# Fitting a nanobody to the helices of bS20

An arginine, with a long, greasy stem and a positively charged tip, juts from a helix of our target, small ribosomal subunit protein bS20 from Spirochaetales. Around it lie lysines, glutamates and exposed hydrophobic side chains.

Target sequence: MAAKGSAEKSQRKSEARRLRNRMAKSRIRTEVRRLLELIEEKNKEKAVEAYRVCQKLLDTAARKNIIHRRTAARKKSRLIAKLKSLDA

Starting nanobody: QVQLVETGGGLVQAGGSLRLSCATSGFLFSFNNAGWYRQAPGKERELVASISSDGGTKYADSVKGRFTISRDNAKNTISLEMNSLKPDDTAVYYCNIDDLLSLGPDNWGQGTQVTVSS

In silico complex, binder last:
Amino acid sequence: MAAKGSAEKSQRKSEARRLRNRMAKSRIRTEVRRLLELIEEKNKEKAVEAYRVCQKLLDTAARKNIIHRRTAARKKSRLIAKLKSLDA
Amino acid sequence: QVQLVETGGGLVQAGGSLRLSCATSGFLFSFNNAGWYRQAPGKERELVASISSDGGTKYADSVKGRFTISRDNAKNTISLEMNSLKPDDTAVYYCNIDDLLSLGPDNWGQGTQVTVSS
Repeated sequence: MAAKGSAEKSQRKSEARRLRNRMAKSRIRTEVRRLLELIEEKNKEKAVEAYRVCQKLLDTAARKNIIHRRTAARKKSRLIAKLKSLDA
Repeated sequence: QVQLVETGGGLVQAGGSLRLSCATSGFLFSFNNAGWYRQAPGKERELVASISSDGGTKYADSVKGRFTISRDNAKNTISLEMNSLKPDDTAVYYCNIDDLLSLGPDNWGQGTQVTVSS
């Protein structure tokens, strides 16, 4: 019972971490979608605001090891390139 | 994860033509850049052609004038028209999409084999 109790605590901790990570990734995807939709609408003012939200979320996720630093850096670079396409 | 299915490969004589097709289930496909890549045995995977979300194209020097990349955003497909094929074009060809919603490492499909005999 003691070993089972320790395994149950470990399982709950792991499940909670997985949920938090899933929710953080889901939020990032939602905000990136919103940014891309604003770019498609050519609403640069709101797109810049949406990018700042994406940037903050990506940086936070990288700092918390939810995503790799390289993934966050690549995503920010790609999103900036998309945002700059409105200046053409 | 975006799923990629490459088709259209085969055996062809030098000078011949093939058309590769890539079907994708990618979300927001019209916003993504896409490309065709190839890998010959013992070599690193190399970019062959890319197409941006707004239709801009880029080609490797070795295929310019012979290959044409295209995309159909409504069907979520990317195609590679390959003309004047040479034995050096022999490789496994992969499509890949820069999925802006993906937060993981890039995934590659099985690819499609192109073999050009002399």

Numbering runs sequentially along each chain, without an antibody scheme, which makes that arginine R78. The binder reaches the site through its loops CDR1, CDR2 and CDR3. All structures and binding effects here are computed rather than measured, so they may be mistaken.

Each variant mutates the running best, initially the starting nanobody, and is compared with it.

## The CDR3 leucines and their neighbours

Problem: Is the predicted effect of S102N with L103I on affinity positive, negative, or null?

Solution: Negative. In CDR3, the backbone of S102 hydrogen-bonds to target K75, while L103 rests against target K25, I28 and R29. The variant has no reliable pose, and either mutation could be responsible.

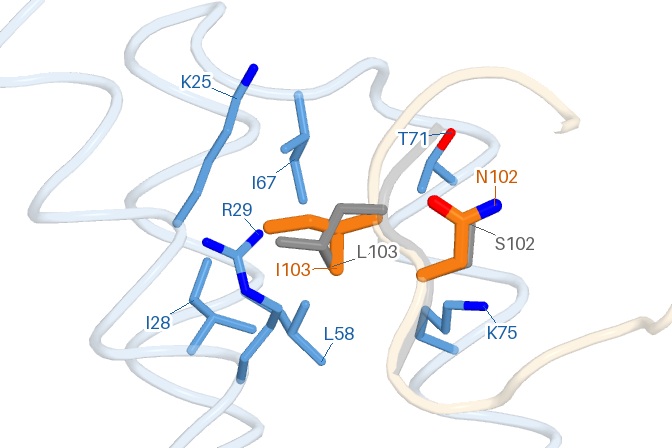
S102N and L103I near target K25, I28, R29 and K75, with old side chains gray, new ones orange and target residues blue. Dashes in these pictures mark polar contacts in a single prediction; a bond that most other predictions lack is treated as absent in the text.

Problem: Does L103H sacrifice predicted binding strength?

Solution: Yes, it does, and the pose becomes uncertain. Histidine's polar ring is probably a poor substitute for leucine against target I28 and the stems of K25 and R29.

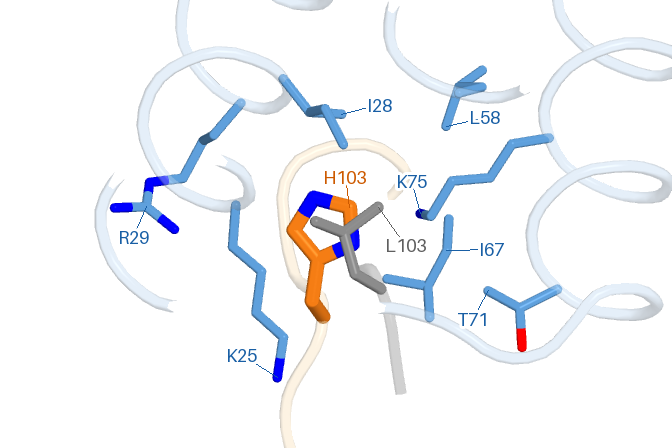
L103H beside target K25, I28 and R29.

Problem: Is L100Y with L103V a predicted gain in affinity?

Solution: No, affinity falls. Binder L100 normally nestles among target L36, R78 and K82. Tyrosine adds bulk and a hydroxyl there, while valine shortens position 103, but without a dependable pose neither can be singled out.

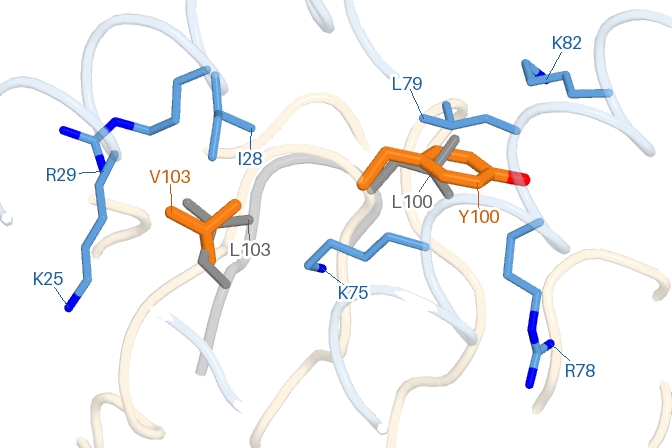
L100Y and L103V with target I28, R78, L79 and K82.

## The hydrophobic patch at target V32 and L36

Problem: Does F31E raise, lower or preserve predicted affinity?

Solution: It lowers it. F31, in CDR1, leans on target L36 and E40 and hydrogen-bonds to K82 through its backbone. The variant cannot be placed confidently, plausibly because glutamate brings charge against a leucine and repels E40.

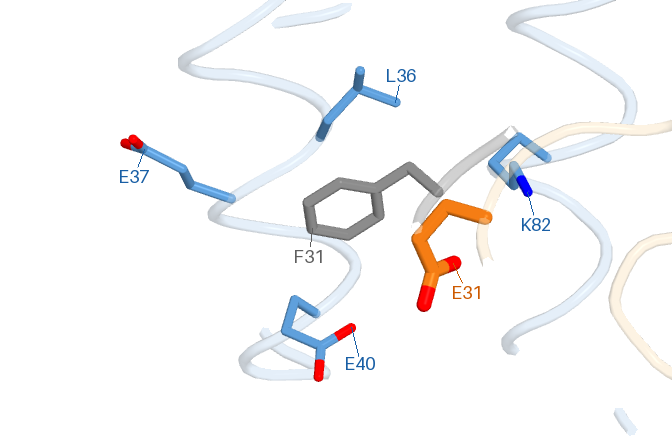
F31E near target L36, E40 and K82.

Problem: Does L101D cost binding strength in the model?

Solution: Yes, strength is lost, along with any convincing pose. Binder L101 covers target V32 and R33. Aspartate might seem a partner for the arginine, but is probably too short and polar to cover the valine.

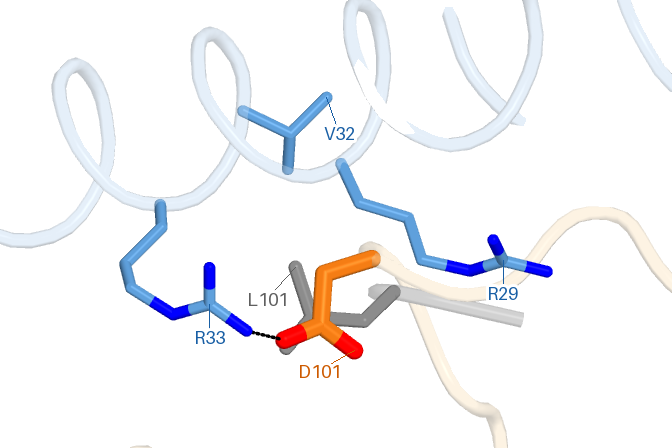
L101D facing target V32 and R33.

Problem: Is S53Y with L101K expected to improve affinity?

Solution: No, it reduces affinity and leaves the docking unclear. Tyrosine may disrupt the hydrogen bond from S53, in CDR2, to target K82, while lysine puts positive charge near target R33. Either could hurt.

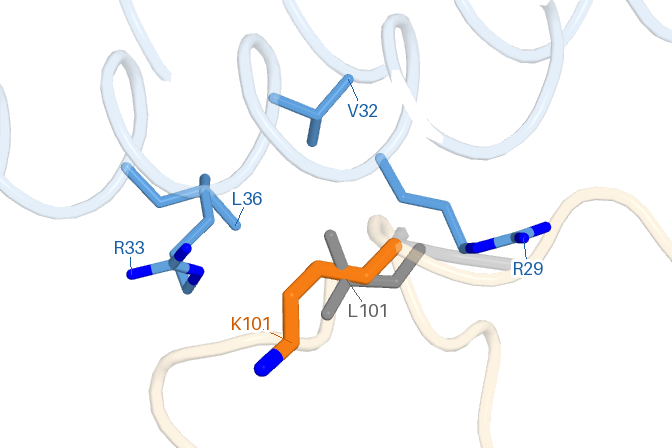
L101K near target V32, R33 and L36.

## CDR1 and CDR2 around target E40 and K82

Problem: Is the computed effect of S30R with N33D positive, negative, or null?

Solution: Positive. Neither original CDR1 residue holds a steady contact. Now R30 forms a salt bridge with target E40, and D33 pairs with target R78 and K82, although binder L103 slips off target R29. Matching charges probably explains the gain, with each mutation's share unknown. Both join the running best.

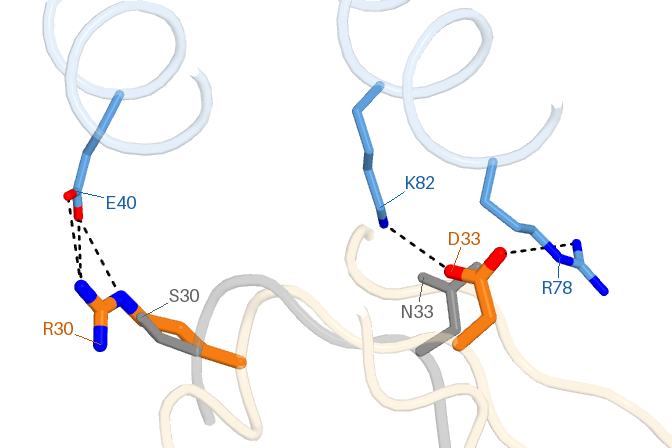
S30R and N33D with target E40, R78 and K82.

Problem: Does F31L give up predicted binding strength?

Solution: No, strength improves. Leucine keeps the contact with target L36 and the backbone bond to K82, but lets go of E40. Binder F27 now lies across target R33, L36 and E37, suggesting that a smaller hydrophobe helps the loop settle. F31L is carried forward.

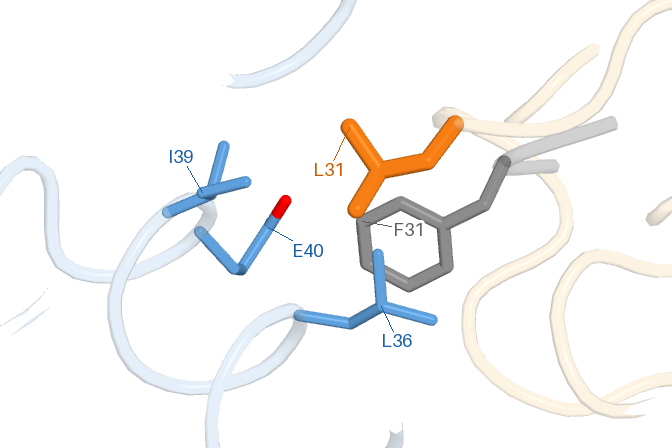
F31L beside target L36, I39 and E40.

Problem: Is G56L a gain-of-affinity mutation in the model?

Solution: No, affinity is essentially unchanged. Neither glycine nor leucine at this CDR2 position steadily touches the target, and the running best keeps glycine.

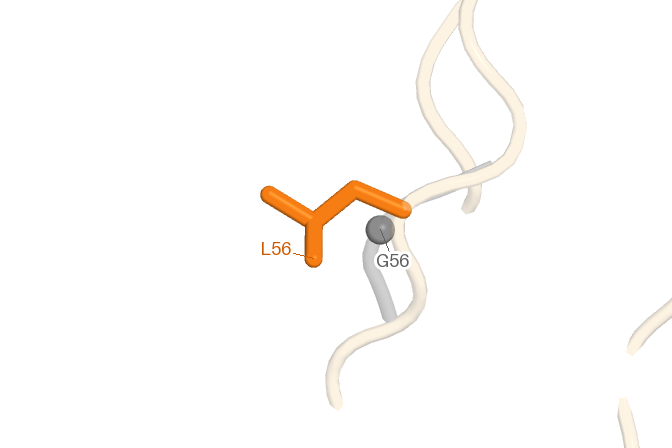
G56L, with no target residue close enough to draw.

## The CDR3 aspartates

Problem: Which way does D99Y move predicted affinity, if at all?

Solution: Down. Binder D99 only grazes target K75, and tyrosine merely brushes K75 and R78, while binder F27 loses target L36. Removing a negative charge beside this basic helix may contribute.

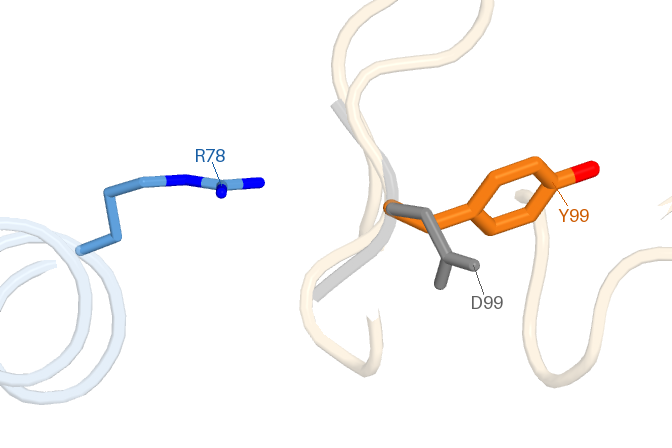
D99Y near target R78.

Problem: Does D98W sacrifice computed binding strength?

Solution: Yes, by a large margin. Binder D98 forms salt bridges with target R74 and R78 and also rests against R78. Tryptophan is bulky and uncharged, and the variant finds no trustworthy pose, suggesting that this pairing is an anchor.

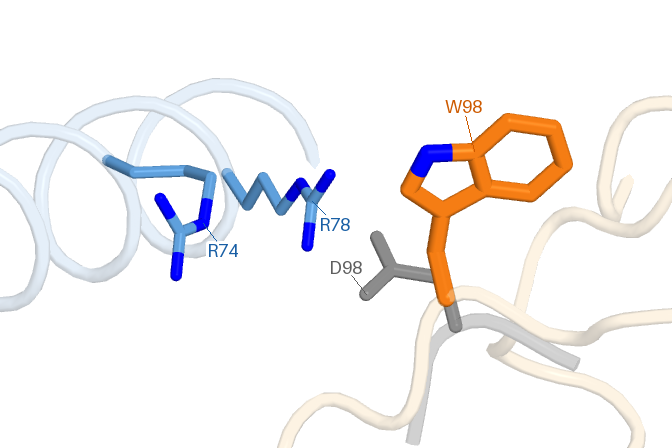
D98W facing target R74 and R78.

## Where CDR1 and CDR3 meet the target's helices

Problem: Is R30K with L103E predicted to gain affinity?

Solution: No, it loses affinity. Binder K30 preserves the salt bridge to target E40 and packs against it. E103 still touches target K25 but abandons I28, and binder F27 loses target L36. Reduced hydrophobic cover is a plausible cause, though the mutations are not separated.

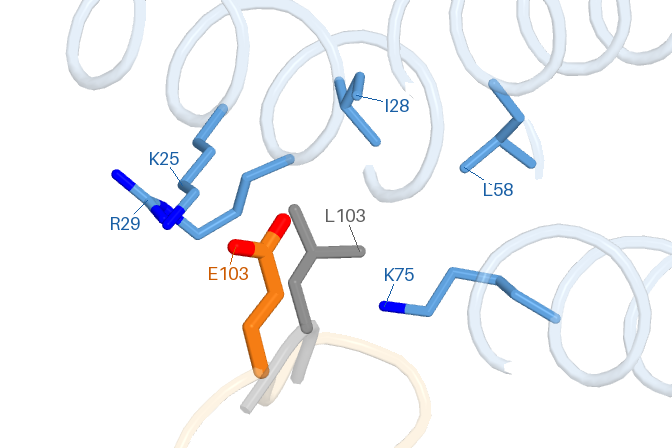
L103E near target K25, I28 and R29.

Problem: Is the modelled effect of F27H with L101Q positive, negative, or null?

Solution: Negative. Histidine gives up F27's hold on target R33, L36 and E37. Q101 stays against target V32 and R33 and adds a hydrogen bond to the R29 backbone. Nearby, binder L28 trades target L36 for R33, while binder L31 and L100 reach target E40 and L79, respectively. These additions apparently fail to offset making both positions polar.

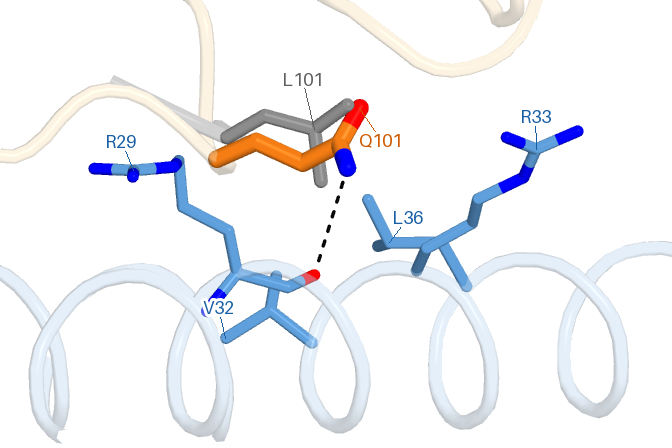
L101Q beside target R29, V32 and R33.

Problem: Does S102P weaken predicted binding?

Solution: Yes, severely, and no clear pose remains. The serine's backbone hydrogen-bonds to target K75. Proline restricts the backbone and lacks an amide hydrogen, so it probably distorts this part of CDR3.

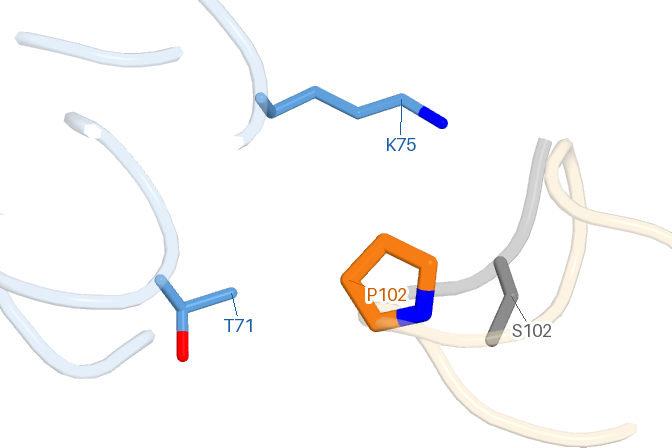
S102P near target T71 and K75.

## Behind the contact surface

Problem: Is A34P with T57I expected to increase affinity?

Solution: Yes, greatly. Neither position 34 in CDR1 nor 57 in CDR2 steadily touches the target, before or after, so contacts do not explain the gain. Loop stiffening or better internal packing is only a guess. Both mutations enter the running best.

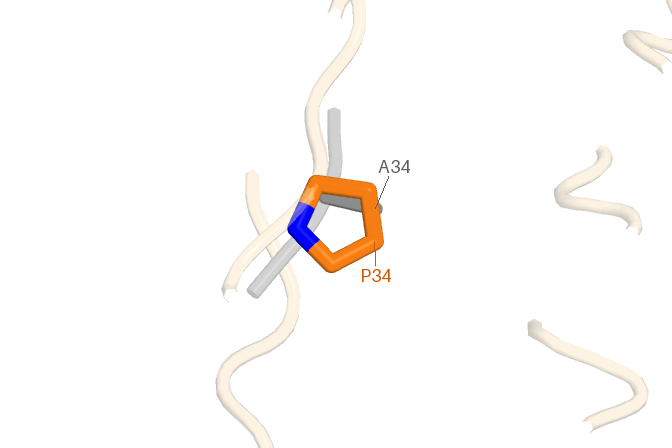
A34P, with no target residue within drawing range.

## On either side of target L36

Problem: Does L100F raise, lower or preserve computed affinity?

Solution: It roughly preserves it. Phenylalanine keeps leucine's contacts with target L36, R78 and K82 and its backbone bond to K75. It also reaches L79, and the binder's L101 backbone bonds to target R29, but these extras bring no clear benefit. Leucine stays.

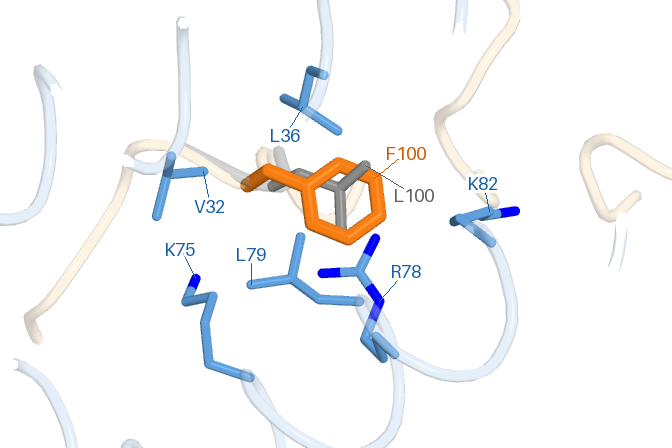
L100F among target L36, R78, L79 and K82.

Problem: Does F27E sacrifice predicted binding strength?

Solution: No, strength is about the same. Glutamate swaps packing on target R33, L36 and E37 for a salt bridge with R33, while binder L31 picks up target E40 and binder L101 picks up target L36. The changes seem to balance, and the running best keeps F27.

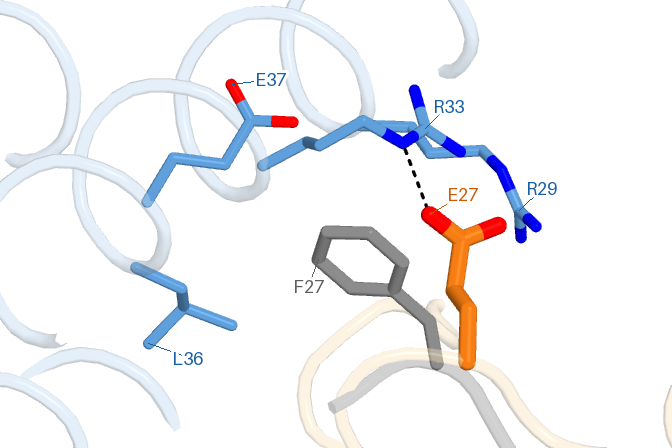
F27E near target R33, L36 and E37.

## The whole interface

The best design overall carries S30R, F31L, N33D, A34P and T57I. It is predicted to bind far better than the start, with moderate confidence in the modelled interface.

Final nanobody: QVQLVETGGGLVQAGGSLRLSCATSGFLFRLNDPGWYRQAPGKERELVASISSDGGIKYADSVKGRFTISRDNAKNTISLEMNSLKPDDTAVYYCNIDDLLSLGPDNWGQGTQVTVSS

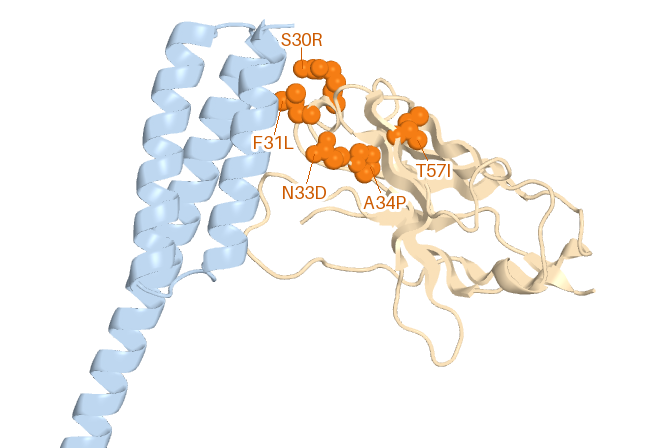
The final complex, with the target pale blue, the binder pale orange and side chains that differ from the start as orange spheres.

What does bS20 want from a binder? The predictions favor hydrophobic cover for target I28, V32 and L36, supplied by binder leucines at 28, 31, 100, 101 and 103. Leucine beats phenylalanine at 31, while either serves at 100. Position 27 accepts phenylalanine for packing or glutamate for pairing with target R33.

Around that patch, they favor complementary charges: binder D98 against target R74 and R78, binder D33 against target R78 and K82, and binder R30 against target E40. Hydrogen bonds complete the fit, from binder S53 and the L31 backbone to target K82, and from the CDR3 backbone to target K75. Away from the contacts, P34 and I57 are favored as a pair.

The predictions argue against acidic residues at binder positions 31 and 101, histidine at 103, tyrosine at 99 and, most strongly, tryptophan at 98 or proline at 102.